Substitutions in a nanobody against a bacterial YlxR family protein

The target was a bacterial YlxR family protein: MKTGRKKPGHIPERTCIGCNGKFAKSTLVRFVLTKDENLLADPLQSKPGRGVYLCKKMSCTEQAVKRKRLNRAFRRNLRDEVYNELMKAVKSYE

The binder began as this nanobody, numbered sequentially along its chain: QVQLQESGGGLVQAGGSLRLSCAASGRSFDIFSMGWFRKAPGKEREFVAAISGNGRSTYYADSVKGRFAFSRDNAKNTVYLQMNSLKPEDTAVYYCVAGISLLGVDTEEEVYDYWGQGTQVTVSS

This is the structural model for those sequences.
Amino acid sequence: MKTGRKKPGHIPERTCIGCNGKFAKSTLVRFVLTKDENLLADPLQSKPGRGVYLCKKMSCTEQAVKRKRLNRAFRRNLRDEVYNELMKAVKSYE
Amino acid sequence: QVQLQESGGGLVQAGGSLRLSCAASGRSFDIFSMGWFRKAPGKEREFVAAISGNGRSTYYADSVKGRFAFSRDNAKNTVYLQMNSLKPEDTAVYYCVAGISLLGVDTEEEVYDYWGQGTQVTVSS
């Protein structure tokens, strides 16, 4: 064994689009817009595409829904049905 | 987390029928888009059918359209694939899949986070 170079510890953080706080990525729920224009939950945080993150609590999702925060993040007008599905999905994580 | 268990595969003569079932464990089954993919020897894994979480939309690969019917029973946390007029070309391992879709029902594997173990369907000529 040679080059036992120690890499610095790094805990990736992301911003919750609901509360704008920064948290460890593993504590957040990711949602992704795929290249095929599907909007999906990404519970394993492995899907390619543009992602947004939310805390696993409903208050953050309620704020994102109230402010239509996903519309700007994904640069499209998302229908109310999409936001209703977002709330159901986040609730399943609580 | 959801776990998926397929059943109902087997051997059937061409022209026959089978019904595959996929039972999902866990709560909130109704938020999952569900689908079936299949893998035949020497071929890439391919989309067979999908159904939206609310059950309003079903989609079928052209090769099975009119012969297969996909349905869901949210009270039993189960989906069914009724396969009629089976052909030797339908021989494959069939995988039940699940993902959480907020917009769209997708034929691409990347949509689906959870995969069953697969059930073999063999159609003899």

All structures, and every verdict on whether binding rose, fell or held, were computed rather than measured.

The first mutant changed isoleucine 31 to valine in CDR1 and, in CDR3, serine 101 to alanine, glutamate 108 to arginine and valine 111 to aspartate. Predicted affinity rose, and this became the working design. The binder's Glu108 had sat near the target's Asp36, two negative charges together, whereas Arg108 formed a salt bridge with it. The other three positions kept their contacts, and the binder's Arg27 gained a hydrogen bond to the backbone of target Glu94. The charge reversal plausibly helped, though this mutant did not isolate it.

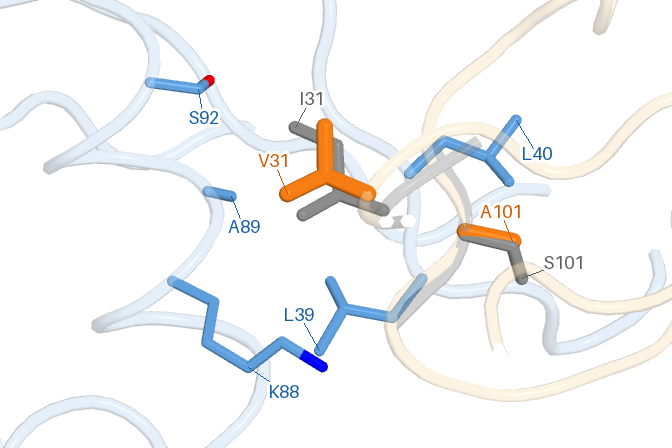
Isoleucine 31 to valine and serine 101 to alanine, old side chains gray and new ones orange, with target Leu39, Leu40 and Lys88 in blue. Each close-up shows one of several predicted models, with close polar atoms joined by dashes; the description keeps to bonds found in a majority of the models.

Next came four CDR3 substitutions: leucine 102 to tyrosine, glycine 104 to valine, aspartate 111 to tyrosine and aspartate 113 to isoleucine. Predicted affinity fell sharply. The binder's Leu102 had nestled against target Phe31, Leu39, Glu85 and Leu86, and its Asp113 had paired with target Lys47. The mutant could not be placed reliably, so its contacts were unknown.

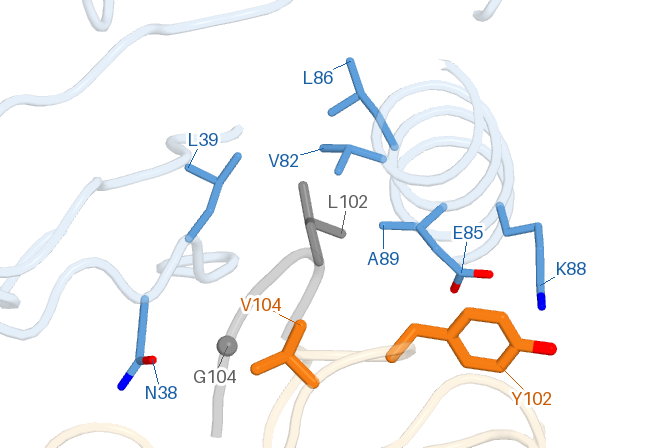
Leucine 102 to tyrosine and glycine 104 to valine, overlaid on the earlier pose near target Asn38, Leu39 and Glu85.

Changing asparagine 54 to serine in CDR2 left predicted binding essentially unchanged. Neither side chain made lasting contact with the target, and the substitution was not kept.

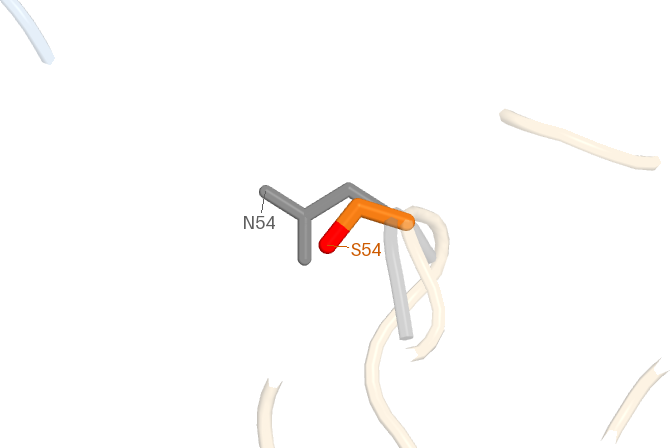
Asparagine 54 to serine, with no target residue near enough to draw.

Arginine 27 to asparagine in CDR1, together with leucine 102 to isoleucine, was predicted to be very damaging. No dependable complex emerged. Asparagine may be too short to reach target Glu94, and isoleucine branches closer to the backbone than leucine, but the two effects could not be separated.

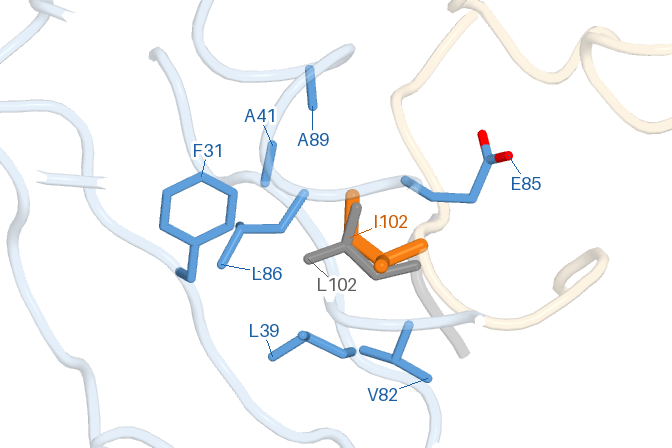
Leucine 102 to isoleucine among target Phe31, Leu39, Glu85 and Leu86.

Leucine 102 to arginine, on its own, was strongly disfavored by the calculation. The binding mode became uncertain. Leucine had occupied a largely hydrophobic patch, where burying a long, charged side chain would probably be costly.

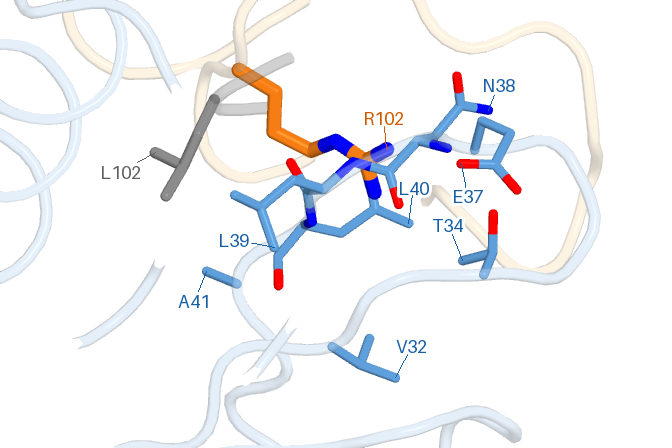
Leucine 102 to arginine, overlaid on the earlier pose near target Glu37, Asn38 and Leu39.

Another mutant combined arginine 27 to histidine and serine 28 to leucine in CDR1 with leucine 103 to tyrosine and tyrosine 114 to isoleucine in CDR3. Predicted binding was greatly reduced. Previously, the binder's Ser28 had rested on target Ser92, and its Leu103 on target Leu39 and Val82. Larger replacements might have crowded those sites, but there was no trustworthy structure to show it.

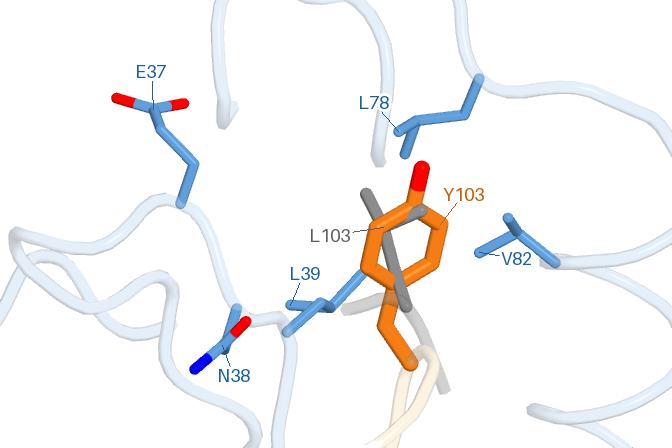
Leucine 103 to tyrosine, overlaid on the earlier pose near target Leu39, Leu78 and Val82.

When arginine 108 was returned to glutamate, predicted affinity decreased steeply. Glutamate could not supply the salt bridge to target Asp36, and the nanobody found no convincing orientation. This supported a preference for positive charge here. However, the starting design had formed a modelled interface with Glu108, so the penalty probably depended on the surrounding sequence, perhaps on the binder's added Asp111.

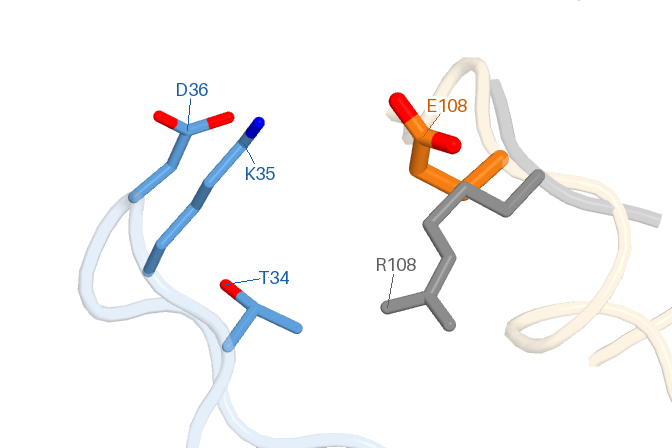
Arginine 108 to glutamate beside target Thr34, Lys35 and Asp36.

Glycine 104 to glutamine in CDR3 brought a large fall in predicted affinity. Glycine had only grazed target Asn38, and the mutant's placement was unresolved, so contacts did not explain the loss. The loop may need glycine's small size or backbone freedom.

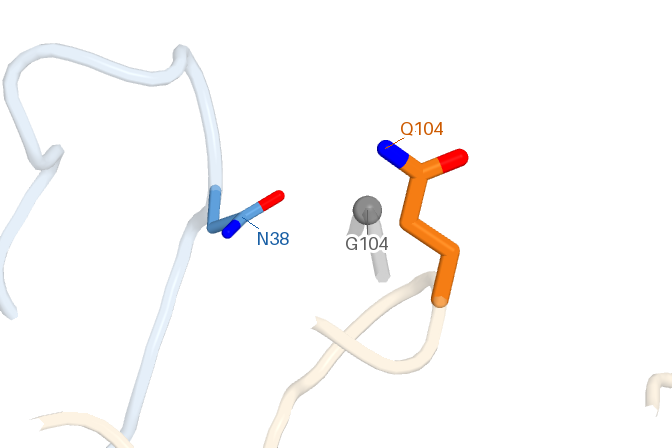
Glycine 104 to glutamine, overlaid on the earlier pose beside target Asn38.

Aspartate 106 to threonine in CDR3 brought a large increase in predicted affinity and was carried forward. Aspartate had lain against target Leu40; threonine instead made a hydrogen bond to target Asn38, as the binder's Asp111 now did too. The gain came although binder Leu103 lost its backbone hydrogen bond with target Leu39. A neutral polar group probably suited this stretch, near the target's acidic Asp36 and Glu37, better than another negative charge.

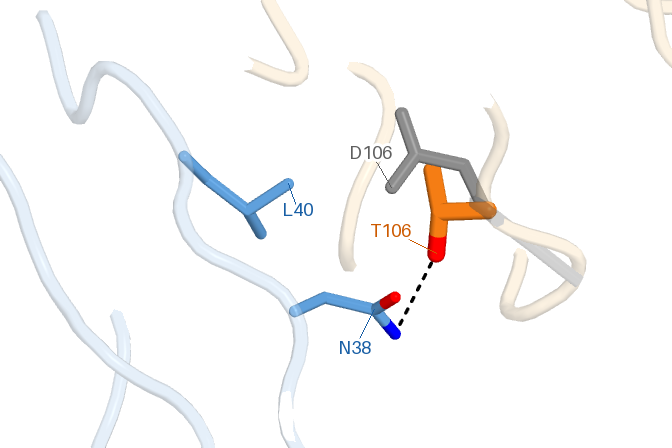
Aspartate 106 to threonine beside target Asn38 and Leu40.

In that new working design, leucine 103 to alanine reduced predicted binding. Leucine had covered target Leu39 and Val82, while alanine's methyl group scarcely reached the latter. The binder's Leu102 picked up contact with that valine, apparently too little to replace the lost hydrophobic packing.

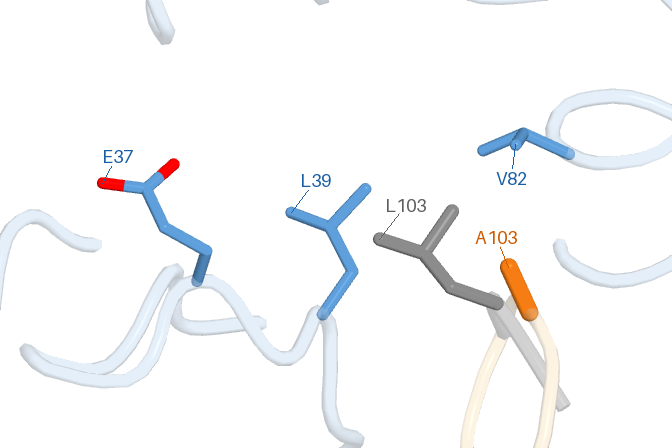
Leucine 103 to alanine near target Glu37, Leu39 and Val82.

Aspartate 113 to leucine was predicted to be severely damaging. Aspartate had leaned on target Pro43 and formed a salt bridge with target Lys47, despite lying near the target's Asp42. With leucine, no reliable arrangement was found, suggesting that the salt bridge was worth more than relief from the neighboring negative charge.

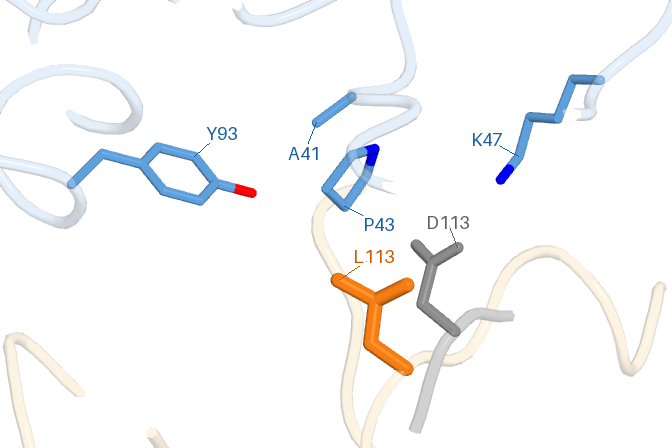
Aspartate 113 to leucine near target Pro43 and Lys47.

Serine 28 to aspartate and valine 31 to glutamate were then joined with alanine 101 to arginine and threonine 106 to asparagine. Predicted affinity dropped far below that of the working design. The nanobody sat differently, giving up its CDR1 contacts with target Ser92 and Lys88. Its Arg101 now met target Met58 and Glu62, and its Asn106 hydrogen-bonded to the backbone of target Lys56. These new contacts apparently made a poor substitute for the original site.

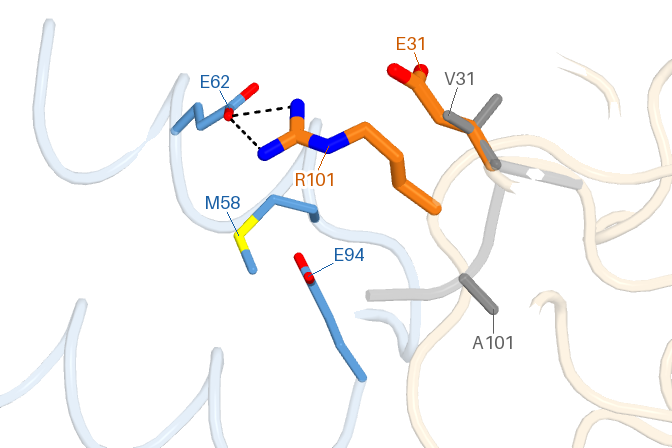
Alanine 101 to arginine and valine 31 to glutamate, with the earlier binder overlaid on the new pose near target Met58, Glu62 and Glu94.

Asparagine 54 to serine came up again, now alongside Thr106, and was predicted to be tolerated, with no clear gain. This CDR2 position still had no stable partner on the target, and asparagine stayed.

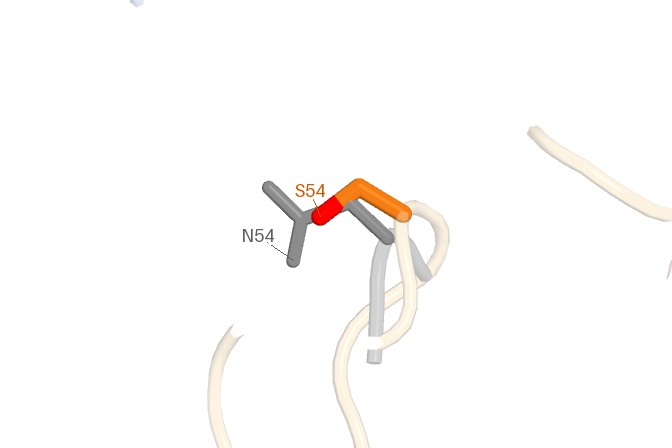
Asparagine 54 to serine, with no target residue within drawing range.

The next mutant carried serine 28 to glycine, alanine 101 to isoleucine, leucine 103 to glycine and aspartate 111 to phenylalanine. The calculation heavily disfavored it. The binder's Ile101 and Phe111 both pressed against target Leu40, while its Gly103 traded side-chain packing for backbone hydrogen bonds to target Arg79 and Glu85. Its Gly28 hardly reached target Ser92. On the target, Asn38 lost its hydrogen bonds to binder positions 106 and 111, Asp36 its salt bridge, and Phe31 its contact with binder Leu102.

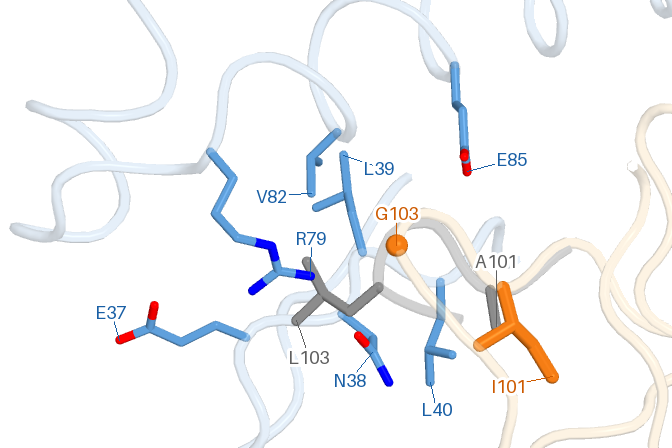
Leucine 103 to glycine and alanine 101 to isoleucine near target Asn38, Leu40, Arg79 and Glu85.

Alanine 101 to isoleucine and leucine 103 to glycine then recurred with glycine 53 to alanine in CDR2 and glycine 99 to alanine in CDR3. Predicted binding was about unchanged, and the working design stood. The binder's Gly103 made the same backbone bonds, and its Leu102, Thr106 and Arg108 lost the same partners. Binder Asp30 formed a salt bridge with target Lys88 in both mutants, while here Ala99 brushed target Leu40 and Ala53 made no lasting contact. The shared losses could therefore be offset, and the previous mutant's decline may have involved its Gly28 or Phe111.

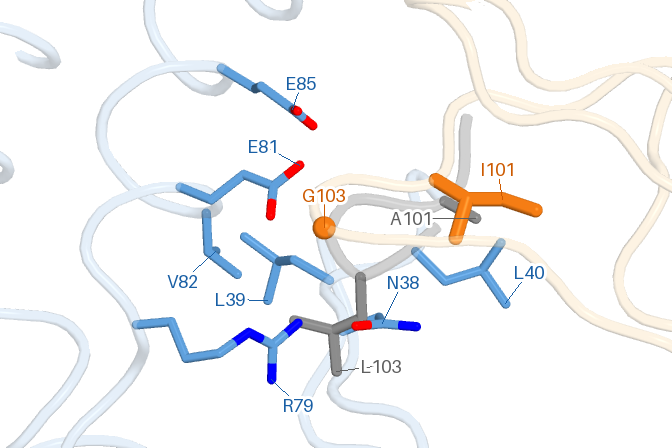
Leucine 103 to glycine and alanine 101 to isoleucine near target Leu39, Arg79, Val82 and Glu85.

With leucine 102 to valine, predicted affinity decreased greatly. Valine kept all of leucine's partners and added target Val82, so its own contacts did not explain the result. Elsewhere, binder Leu103 slipped off target Leu39, and binder Thr106 and Asp111 lost their hydrogen bonds to target Asn38. Seating the shorter side chain may have pulled the loop out of position.

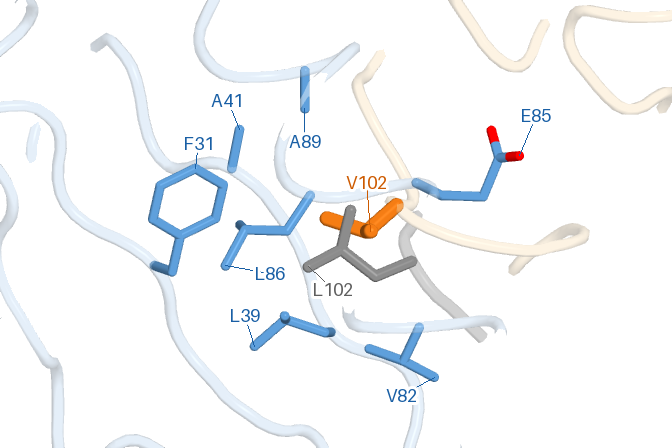
Leucine 102 to valine among target Phe31, Leu39, Val82 and Leu86.

Serine 28 to glutamine, leucine 102 to phenylalanine, arginine 108 to lysine and aspartate 113 to tryptophan arrived together, and predicted binding was much reduced. No credible complex was obtained. Lysine preserved the positive charge, but tryptophan removed the acidic partner of target Lys47, and phenylalanine may have fitted leucine's site poorly. No single cause could be assigned.

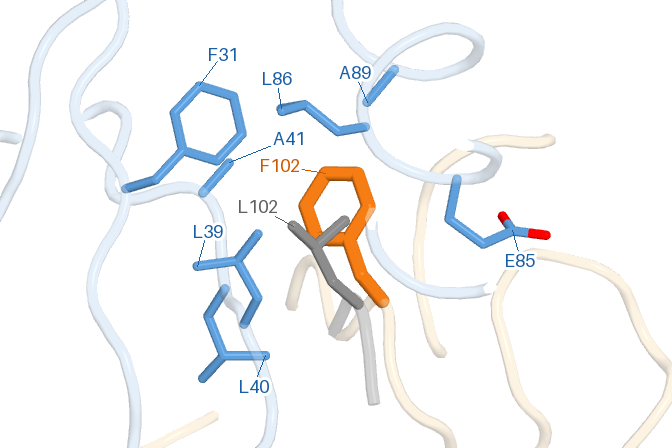
Leucine 102 to phenylalanine among target Phe31, Leu39, Leu86 and Ala89.

Glycine 99 to valine with threonine 106 to glutamine, both in CDR3, was predicted to be advantageous, and both were kept. Valine packed against target Leu40, where glycine had made no regular contact. Glutamine also reached that leucine while preserving the hydrogen bond to target Asn38. The binder's Ile100 gained contact with target Tyr93, and the backbones of its Leu103 and Val105 bonded to target Leu39 and Asn38, respectively. Together these gains seemingly outweighed binder Leu103 leaving target Val82 and binder Asp111 losing its bond to target Asn38.

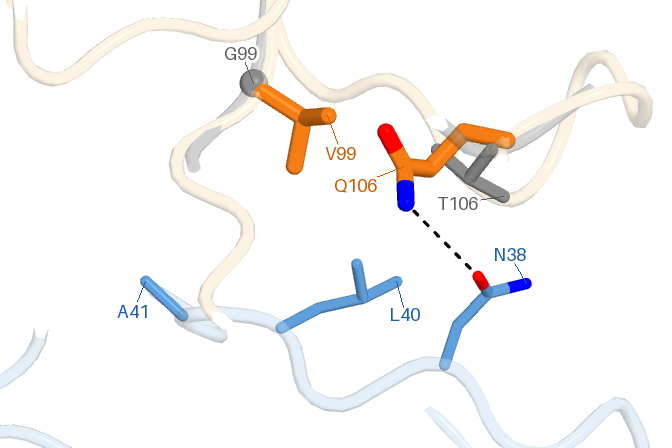
Threonine 106 to glutamine and glycine 99 to valine beside target Asn38, Leu40 and Ala41.

That mutant was the best overall, with predicted binding far better than at the start and a confidently modelled interface. It carried Val31, Val99, Ala101, Gln106, Arg108 and Asp111: QVQLQESGGGLVQAGGSLRLSCAASGRSFDVFSMGWFRKAPGKEREFVAAISGNGRSTYYADSVKGRFAFSRDNAKNTVYLQMNSLKPEDTAVYYCVAVIALLGVQTREEDYDYWGQGTQVTVSS

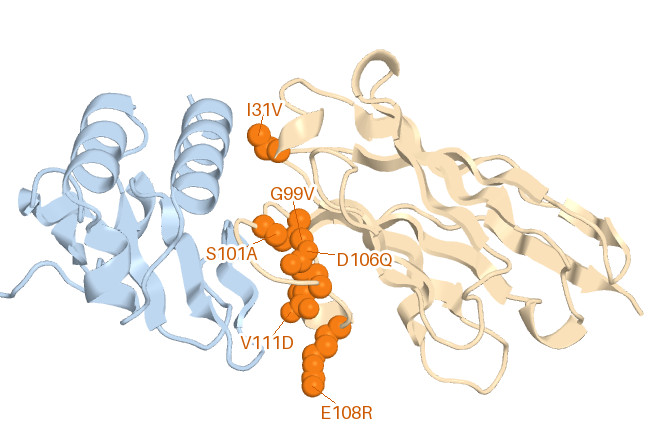
The whole final complex, target pale blue and binder pale orange, with side chains that differ from the start as orange spheres.

Against this target, the predictions favored a CDR3 laid along the strand from Asn38 to Ala41, held by backbone hydrogen bonds from binder Ile100, Leu102, Leu103 and Val105. They favored leucine specifically at 102, facing target Phe31, Leu39 and Leu86, with hydrophobic support at 99, 100 and 103, although glycine at 103 was tolerated in one combination. Position 106 did best with a neutral side chain that hydrogen-bonded to target Asn38. Complementary charges flanked this core, binder Arg108 facing target Asp36 and binder Asp113 facing target Lys47, while Ser28 and Val31 in CDR1 rested on the target's helix.

The calculations argued against replacing the binder's Leu102, even conservatively, enlarging its Gly104, trimming its Leu103 to alanine, placing acids at 106 or 108, or removing the acid at 113. New contacts alone were no guarantee of higher predicted affinity, especially when they came at the cost of those along the target's strand.